The binder covers a mixed surface on CbpM, a chaperone modulatory protein from Rhodobacterales: an extended stretch near the N-terminus and neighbouring helices where nonpolar side chains lie among charged ones. The binder is an antibody Fv, with its heavy and light chains each numbered sequentially.

Target: MKPATVQTAVVVSLSLDELCRFCQADRNWIIDLVEHGVLEPEGASVQSWQFHSVSIARAKKARRLNRDLGVNTAGVALVLDLLAEREEMLRRLAVLGDG

Starting design: VH: QVQLPESGPRLVKPSETLSLTCSVSGESKPPRKAYGTWIRQHPGKGLEWIGNIDDSGSTNYSPSLKTRLTISIDTSKNQFYLRLNSATAADTAVYYCARNASPLENEGVDARRQVVWGQGTTVTVSS VL: DIVMTQSPLSLPVTPGEPASISCRSSQSVLDQFEINLLDWYLQKPGQSPQLLIYLANLRLSGVPDRFSGSGSGTYFTLKISRVEAEDVGVYYCMQSLQIPPTFGQGTKVEIK

Computed backbone of the complex, before any changes:
């Protein structure tokens, strides 16, 4: 059983250029993810964007969907939404099965 | 041009308290989420993290030093401090302060990765 | 505490040739978001340490592209494609996944 809590003194965030290098992704592709709501950076402009750990993880997942399955950015947004809905349905079914 | 001079006594007698001050200067705009960090370098043993403090006064301490260690901050003076009680010869080291900072709103480059270290000050614990 | 072990501890190099330093951690430094909390520092003679590489493979702005980092989990490598005289000093890896953050022993790079 793995511990559920990570103890760290470091807050991770990346700029757009850093995230592009981290994921090996084109700048416009990451911008498209933001425009489709897949990623939600802090900051008022592209130059000031900061992507925190949740967005970094989502970008890596989006990159795998694009690289391995050929899913475009609009499709990534849809797939991730459907997966979130599926997880919620499974959670609700588990509660009902207990009751 | 952020600079972090360390100051304090360079010779400390055993059992006394080691006290250092890190003065932060040269910041054109205060960061929103900054941390002050203390690190020391023992002769022949490399680098050891001591602890950090944020602008709210929240601290993290190395478990090996925690019982003797206090880190504090004075935001009005832009200074943070190290106190290490009951000093022994094992505390002889070069002590560095460092400042990690959150990005400034108008910085397009990742300025928060620009960790600034002080010059270091040698503290010797001997009788 | 996570123990960081570097190899080699001493690395004499000829200018213009490549150099490679390894860092092994006693447990994974990959966080729950699949991010390696592993940094590389250089301490040049008479200077304080400076960050070169963060999150295993990201070069800090201003660091020459001859420096590269790679690896994941428990094993990491810093490479210098062509060593220059200004690259001499002690290189440290550091993990920041757990408190306390811990450093490797250092690798002293010097010109033959």

All structures and binding effects here come from computation, and none has been measured. Each candidate is built from the incumbent, the best design so far, and compared with it.

At the start, heavy R113 forms a salt bridge with target E18 and a hydrogen bond to the backbone of target S13. Light Y54 also hydrogen-bonds to target E18, while light CDR-L1 and CDR-L2 rest against the helices.

## Candidate 1

Light L58, in CDR-L2, lies against target R21 and F22. What does light L58->E do?

Prediction: The modelled interaction gets much weaker, and the starting design remains the incumbent. No reliable pose emerges. Glutamate might pair with arginine, but the cost of putting a charge against the ring of target F22 probably outweighs that.

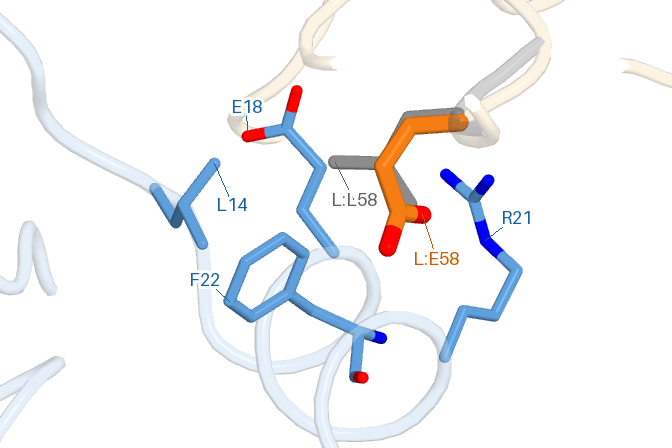
Light L58->E is overlaid on the earlier pose beside target L14, E18, R21 and F22, with the old side chain gray, the new one orange and the target's residues blue. Only one of the repeated predictions is pictured each time, with dashes for its possible hydrogen bonds; the text goes by what most predictions agree on, which may be fewer bonds.

## Candidate 2

Can a ring, through light L58->H, take over leucine's contacts with target R21 and F22?

Prediction: Predicted affinity is far lower, so the edit is dropped. The binder's placement becomes uncertain. Histidine can stack with aromatic rings, but it is flat and polar, and likely a poor substitute for a branched hydrocarbon here.

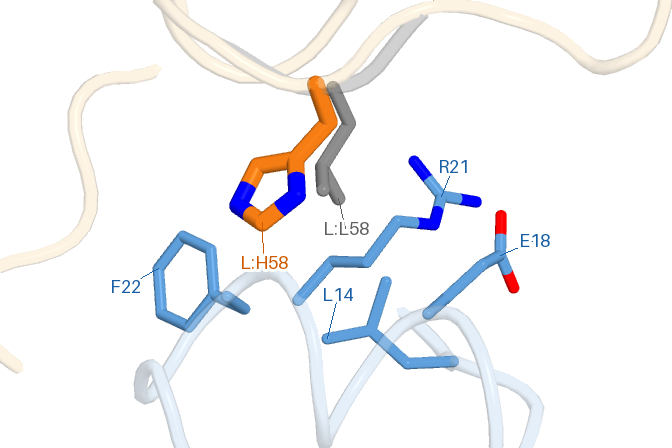
Light L58->H is overlaid on the earlier pose near target L14, E18, R21 and F22.

## Candidate 3

Light L58->N offers target R21 and F22 a neutral side chain close to leucine in size. Is that enough?

Prediction: This edit is predicted to impair binding severely and is discarded. Again the complex has no dependable pose. All three replacements are more polar than leucine, suggesting that this position needs nonpolar packing.

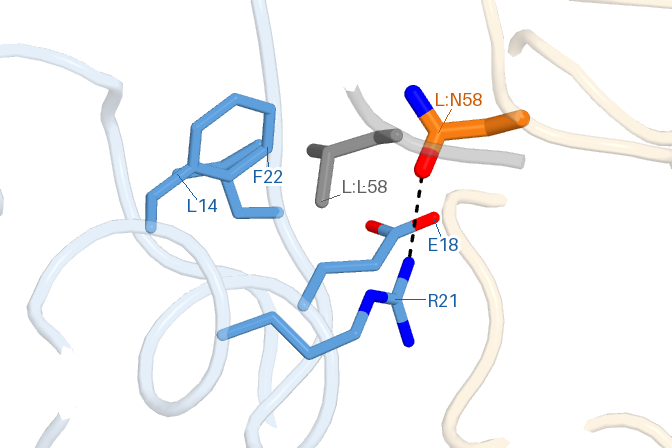
Light L58->N is shown with target L14, E18, R21 and F22.

## Candidate 4

Light Q98, in CDR-L3, only grazes target Q7. What follows from light Q98->I?

Prediction: Predicted affinity is essentially unchanged, and the incumbent stays. Isoleucine finds no lasting partner on the target. Extra hydrophobicity presumably offers little when there is nothing to bury it against.

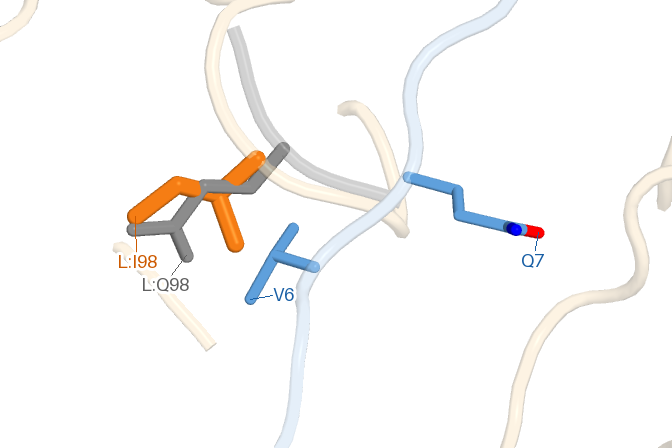
Light Q98->I is shown with target V6 and Q7.

## Candidate 5

Light E34, in CDR-L1, makes a salt bridge with target R64 and uses its backbone to hydrogen-bond to target K60. How does light E34->Y fare?

Prediction: The modelled interaction is about as strong as before, and the edit is not kept. The salt bridge disappears while the backbone bond survives. The charge pair seems to contribute little, as is common where water competes for both partners.

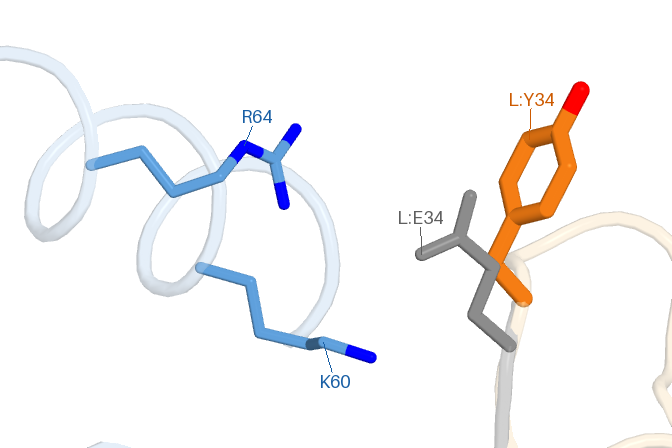
Light E34->Y is shown with target K60 and R64.

## Candidate 6

Light L55, in CDR-L2, brushes target V12, L14 and F22. What happens when light L55->G removes its side chain?

Prediction: Predicted affinity falls sharply, and the incumbent stands. No trustworthy pose is found. Despite its light contacts, leucine may shelter this nonpolar patch, or glycine may loosen the loop that also carries light L58.

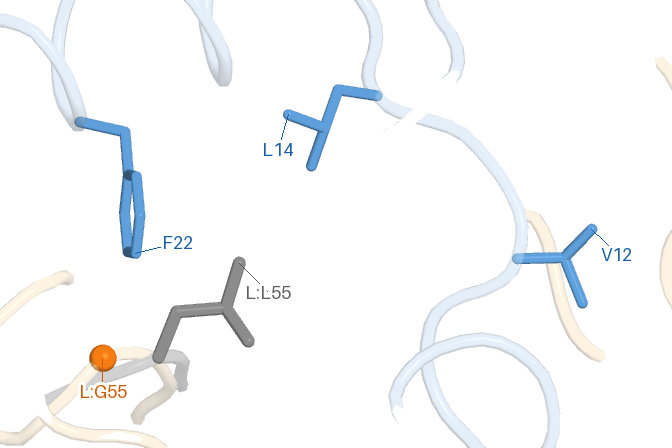
Light L55->G is shown with target V12, L14 and F22.

## Candidate 7

Heavy D110, in CDR-H3, has a faint contact with target S13, and light F33, in CDR-L1, sits on target S53, V54 and A57. What comes of heavy D110->E / light F33->Y?

Prediction: The pair is predicted to improve binding, and this candidate becomes the incumbent. Light Y33 covers the same helical patch, while heavy E110 holds no consistent contact in this model. Both edits preserve the side chain's general character, one adding reach and the other a hydroxyl. The contacts do not explain the gain, and neither edit can be credited alone.

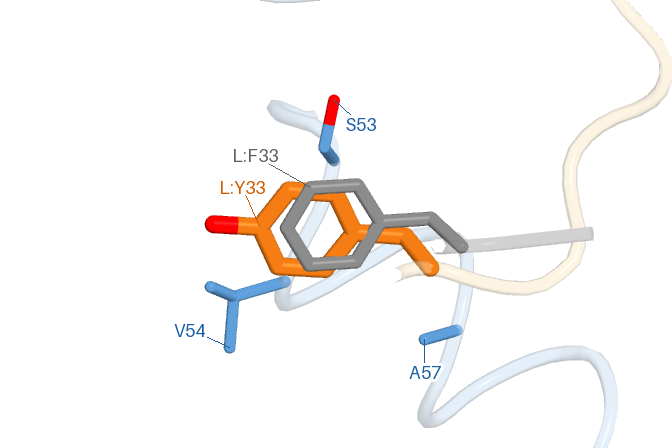
Light F33->Y is shown with target S53, V54 and A57.

## Candidate 8

Heavy S102, in CDR-H3, has no regular contact with the target. Does heavy S102->Q make a difference?

Prediction: The modelled interaction gets stronger, so the edit joins the previous pair in a new incumbent. Glutamine just reaches target V11, S13 and Q50. Elsewhere, heavy R32 now rests on target Q50, and heavy E105 hydrogen-bonds to target S45 and lies against target Q47. The longer polar side chain may work indirectly, settling the heavy loops against this polar region.

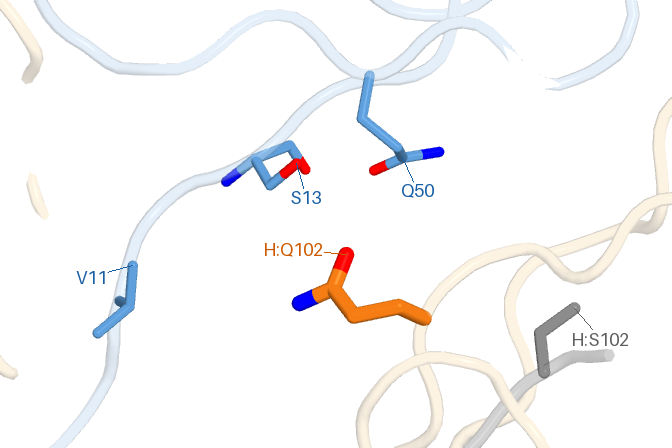
Heavy S102->Q is shown with target V11, S13 and Q50, the old binder overlaid on the new pose.

## Candidate 9

Neither heavy L104 nor heavy A111, both in CDR-H3, touches the target consistently. What is the effect of heavy L104->Q / heavy A111->I?

Prediction: Predicted affinity is lower, and both edits are dropped. Heavy Q104 stays out of contact, and heavy I111 grazes target A9 and V11. The binder shifts: light I35 gains target V12, but heavy R32 loses target S48 and Q50, and heavy Y35 leaves target V10. Either edit could be reshaping CDR-H3.

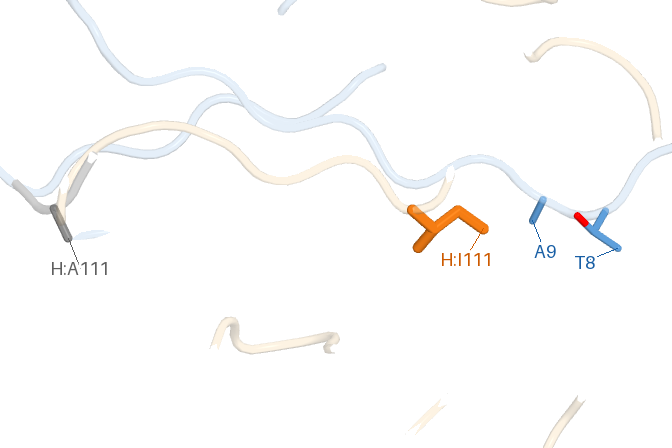
Heavy A111->I is shown with target T8 and A9, the old binder overlaid on the new pose.

## Candidate 10

Heavy Y35, in CDR-H1, leans on target V10. How does the complex respond to heavy Y35->Q?

Prediction: The edit is predicted to impair binding and is not retained. Glutamine only skims target A9, and the pose moves. Heavy R113 gains packing against target E18, but heavy R32 loses target S48 and Q50, and heavy N52 loses its hydrogen bond to the backbone of target A9. A broad ring against valine probably steadies the heavy chain better than a flexible amide can.

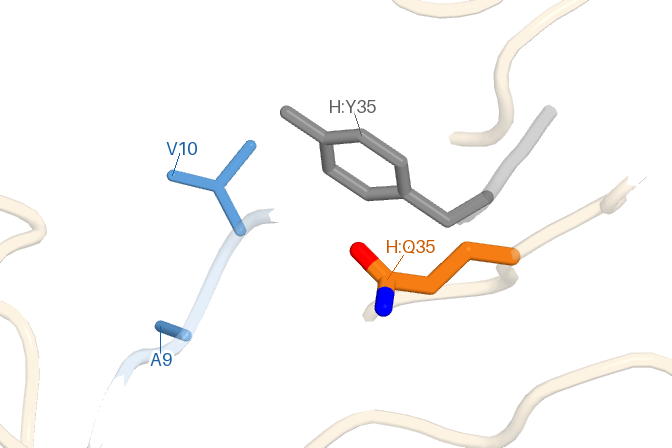
Heavy Y35->Q is shown with target A9 and V10.

## Candidate 11

Heavy A111 has no stable target contact, while light E34 engages target K60 and R64. What does heavy A111->I / light E34->D bring?

Prediction: The modelled interaction gets weaker, leaving the incumbent in place. The shorter aspartate keeps the backbone bond to target K60 but lacks the salt bridge. Isoleucine brushes target V10 and V11, and in the altered pose heavy R32, Y35 and N52 each lose a contact. Since light E34->Y gave up the same bridge without evident cost, the added bulk at heavy 111 is the likelier cause, though it is not isolated.

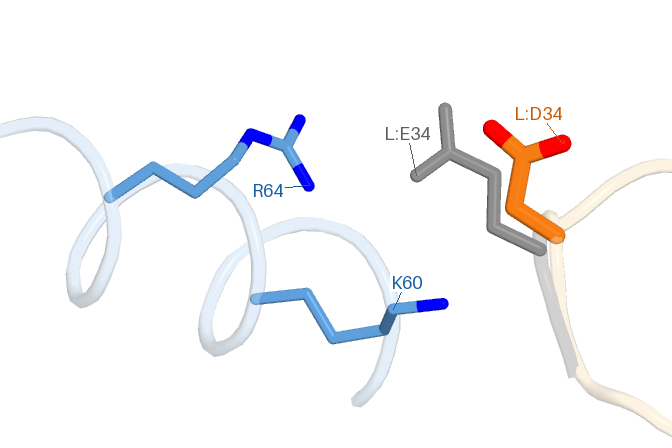
Light E34->D is shown with target K60 and R64.

## Candidate 12

Light I99, in CDR-L3, lies along target Q7, T8 and A9. Does the single carbon removed by light I99->V matter?

Prediction: Affinity is predicted to be lower, so isoleucine stays. Valine makes only glancing contact with target T5 and Q7. Heavy E105 also loses its packing on target Q47, and heavy E110 loses the hydrogen bonds it makes in the incumbent to target S15 and the backbone of target D17. Isoleucine's reach probably helps hold the target's N-terminal stretch in place.

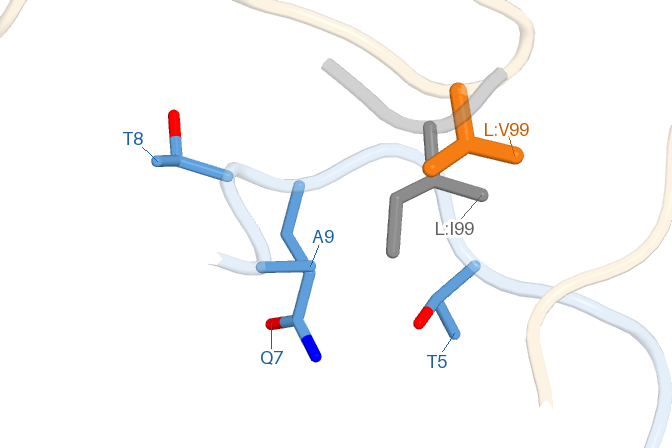
Light I99->V is shown with target T5, Q7, T8 and A9.

## Candidate 13

Heavy E107, in CDR-H3, has no persistent partner on the target. What does heavy E107->P change?

Prediction: Predicted affinity is much lower, and the edit is set aside. Proline just meets target Q50, the binder is displaced, and heavy R32 and Y35 lose their hold on target S48, Q50 and V10. Proline restricts the backbone and removes its amide hydrogen, which may force the loop into a less suitable shape.

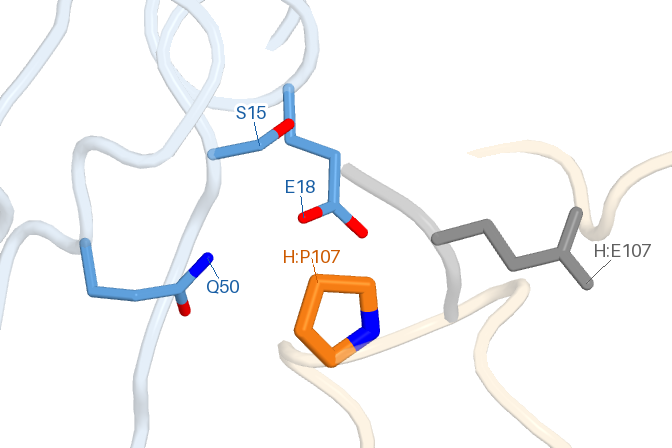
Heavy E107->P is shown with target S15, E18 and Q50, the old binder overlaid on the new pose.

## Candidate 14

Heavy A111 lacks a regular contact, and light I99 spans target Q7, T8 and A9. How does heavy A111->I / light I99->V compare?

Prediction: Together the edits are predicted to impair binding, and neither is kept. Light V99 packs against target Q7 alone, and heavy I111 grazes target A9. The pose changes, costing heavy R32 and Y35 their contacts with target S48, Q50 and V10. Valine is unfavorable by itself, but a shift accompanies every candidate carrying heavy I111, hinting that its bulk is awkward too.

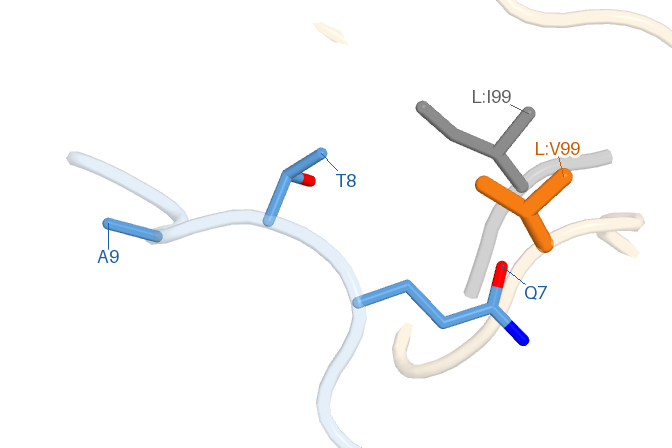
Light I99->V is shown with target Q7, T8 and A9.

## Candidate 15

Heavy G108, in CDR-H3, lightly touches target Q47, and light I99 rests on target Q7, T8 and A9. What results from heavy G108->N / light I99->V?

Prediction: The modelled interaction gets far weaker, and the incumbent holds. Asparagine still only brushes target Q47, while valine has no lasting contact. As the binder moves, heavy V109 meets target Q50, but heavy R32 loses target S48 and Q50, and heavy N52 loses target A9. The drop exceeds that of light I99->V alone, so the loop may rely on glycine's flexibility, although heavy G108->N is never tried separately.

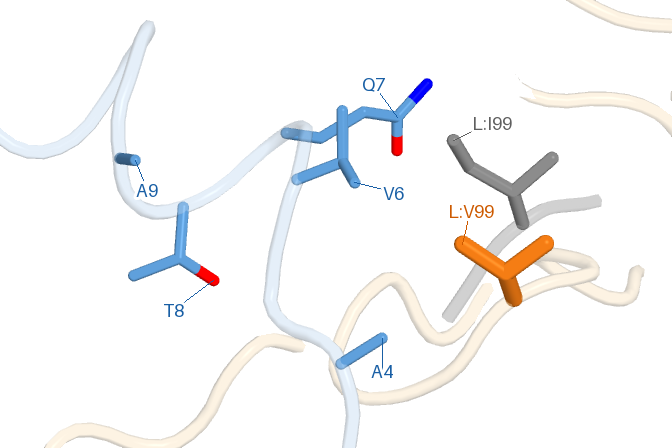
Light I99->V is shown with target A4, V6, Q7, T8 and A9.

## The best design

Candidate 8 is the best overall, carrying heavy S102->Q / heavy D110->E / light F33->Y. Its predicted affinity is far higher than the starting design's, and its interface is modelled with confidence.

Final design: VH: QVQLPESGPRLVKPSETLSLTCSVSGESKPPRKAYGTWIRQHPGKGLEWIGNIDDSGSTNYSPSLKTRLTISIDTSKNQFYLRLNSATAADTAVYYCARNAQPLENEGVEARRQVVWGQGTTVTVSS VL: DIVMTQSPLSLPVTPGEPASISCRSSQSVLDQYEINLLDWYLQKPGQSPQLLIYLANLRLSGVPDRFSGSGSGTYFTLKISRVEAEDVGVYYCMQSLQIPPTFGQGTKVEIK

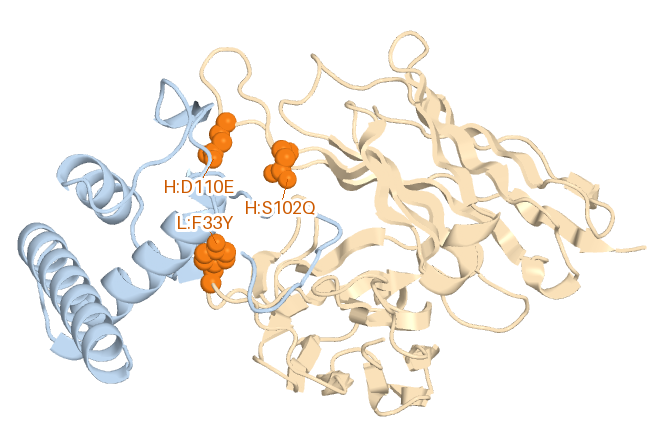
The whole final complex is shown with the target pale blue, the binder pale orange and the side chains that differ from the start as orange spheres.

## What this target wants

The predictions favor nonpolar cover for target L14 and F22, supplied by light L55 and L58. Along the N-terminal stretch, they favor isoleucine at light 99 against target Q7, T8 and A9, and an aromatic ring at heavy 35 against target V10. Light Y33 and I35 cover the helix around target S53.

Polar contacts complete the modelled interface. Heavy R113 and light Y54 engage target E18, and heavy E110 bonds to target S15 and the D17 backbone and pairs with target R27. Glutamine at heavy 102 is favored, apparently because it helps heavy R32 and E105 meet the target from S45 to Q50. Light 34 and 98 each tolerate a quite different side chain.

The predictions argue against polar residues at light 58, glycine at light 55, valine at light 99, glutamine at heavy 35 and proline at heavy 107. Less certainly, they favor keeping heavy G108 and A111 small. Even a residue that hardly meets the target may help position those that do.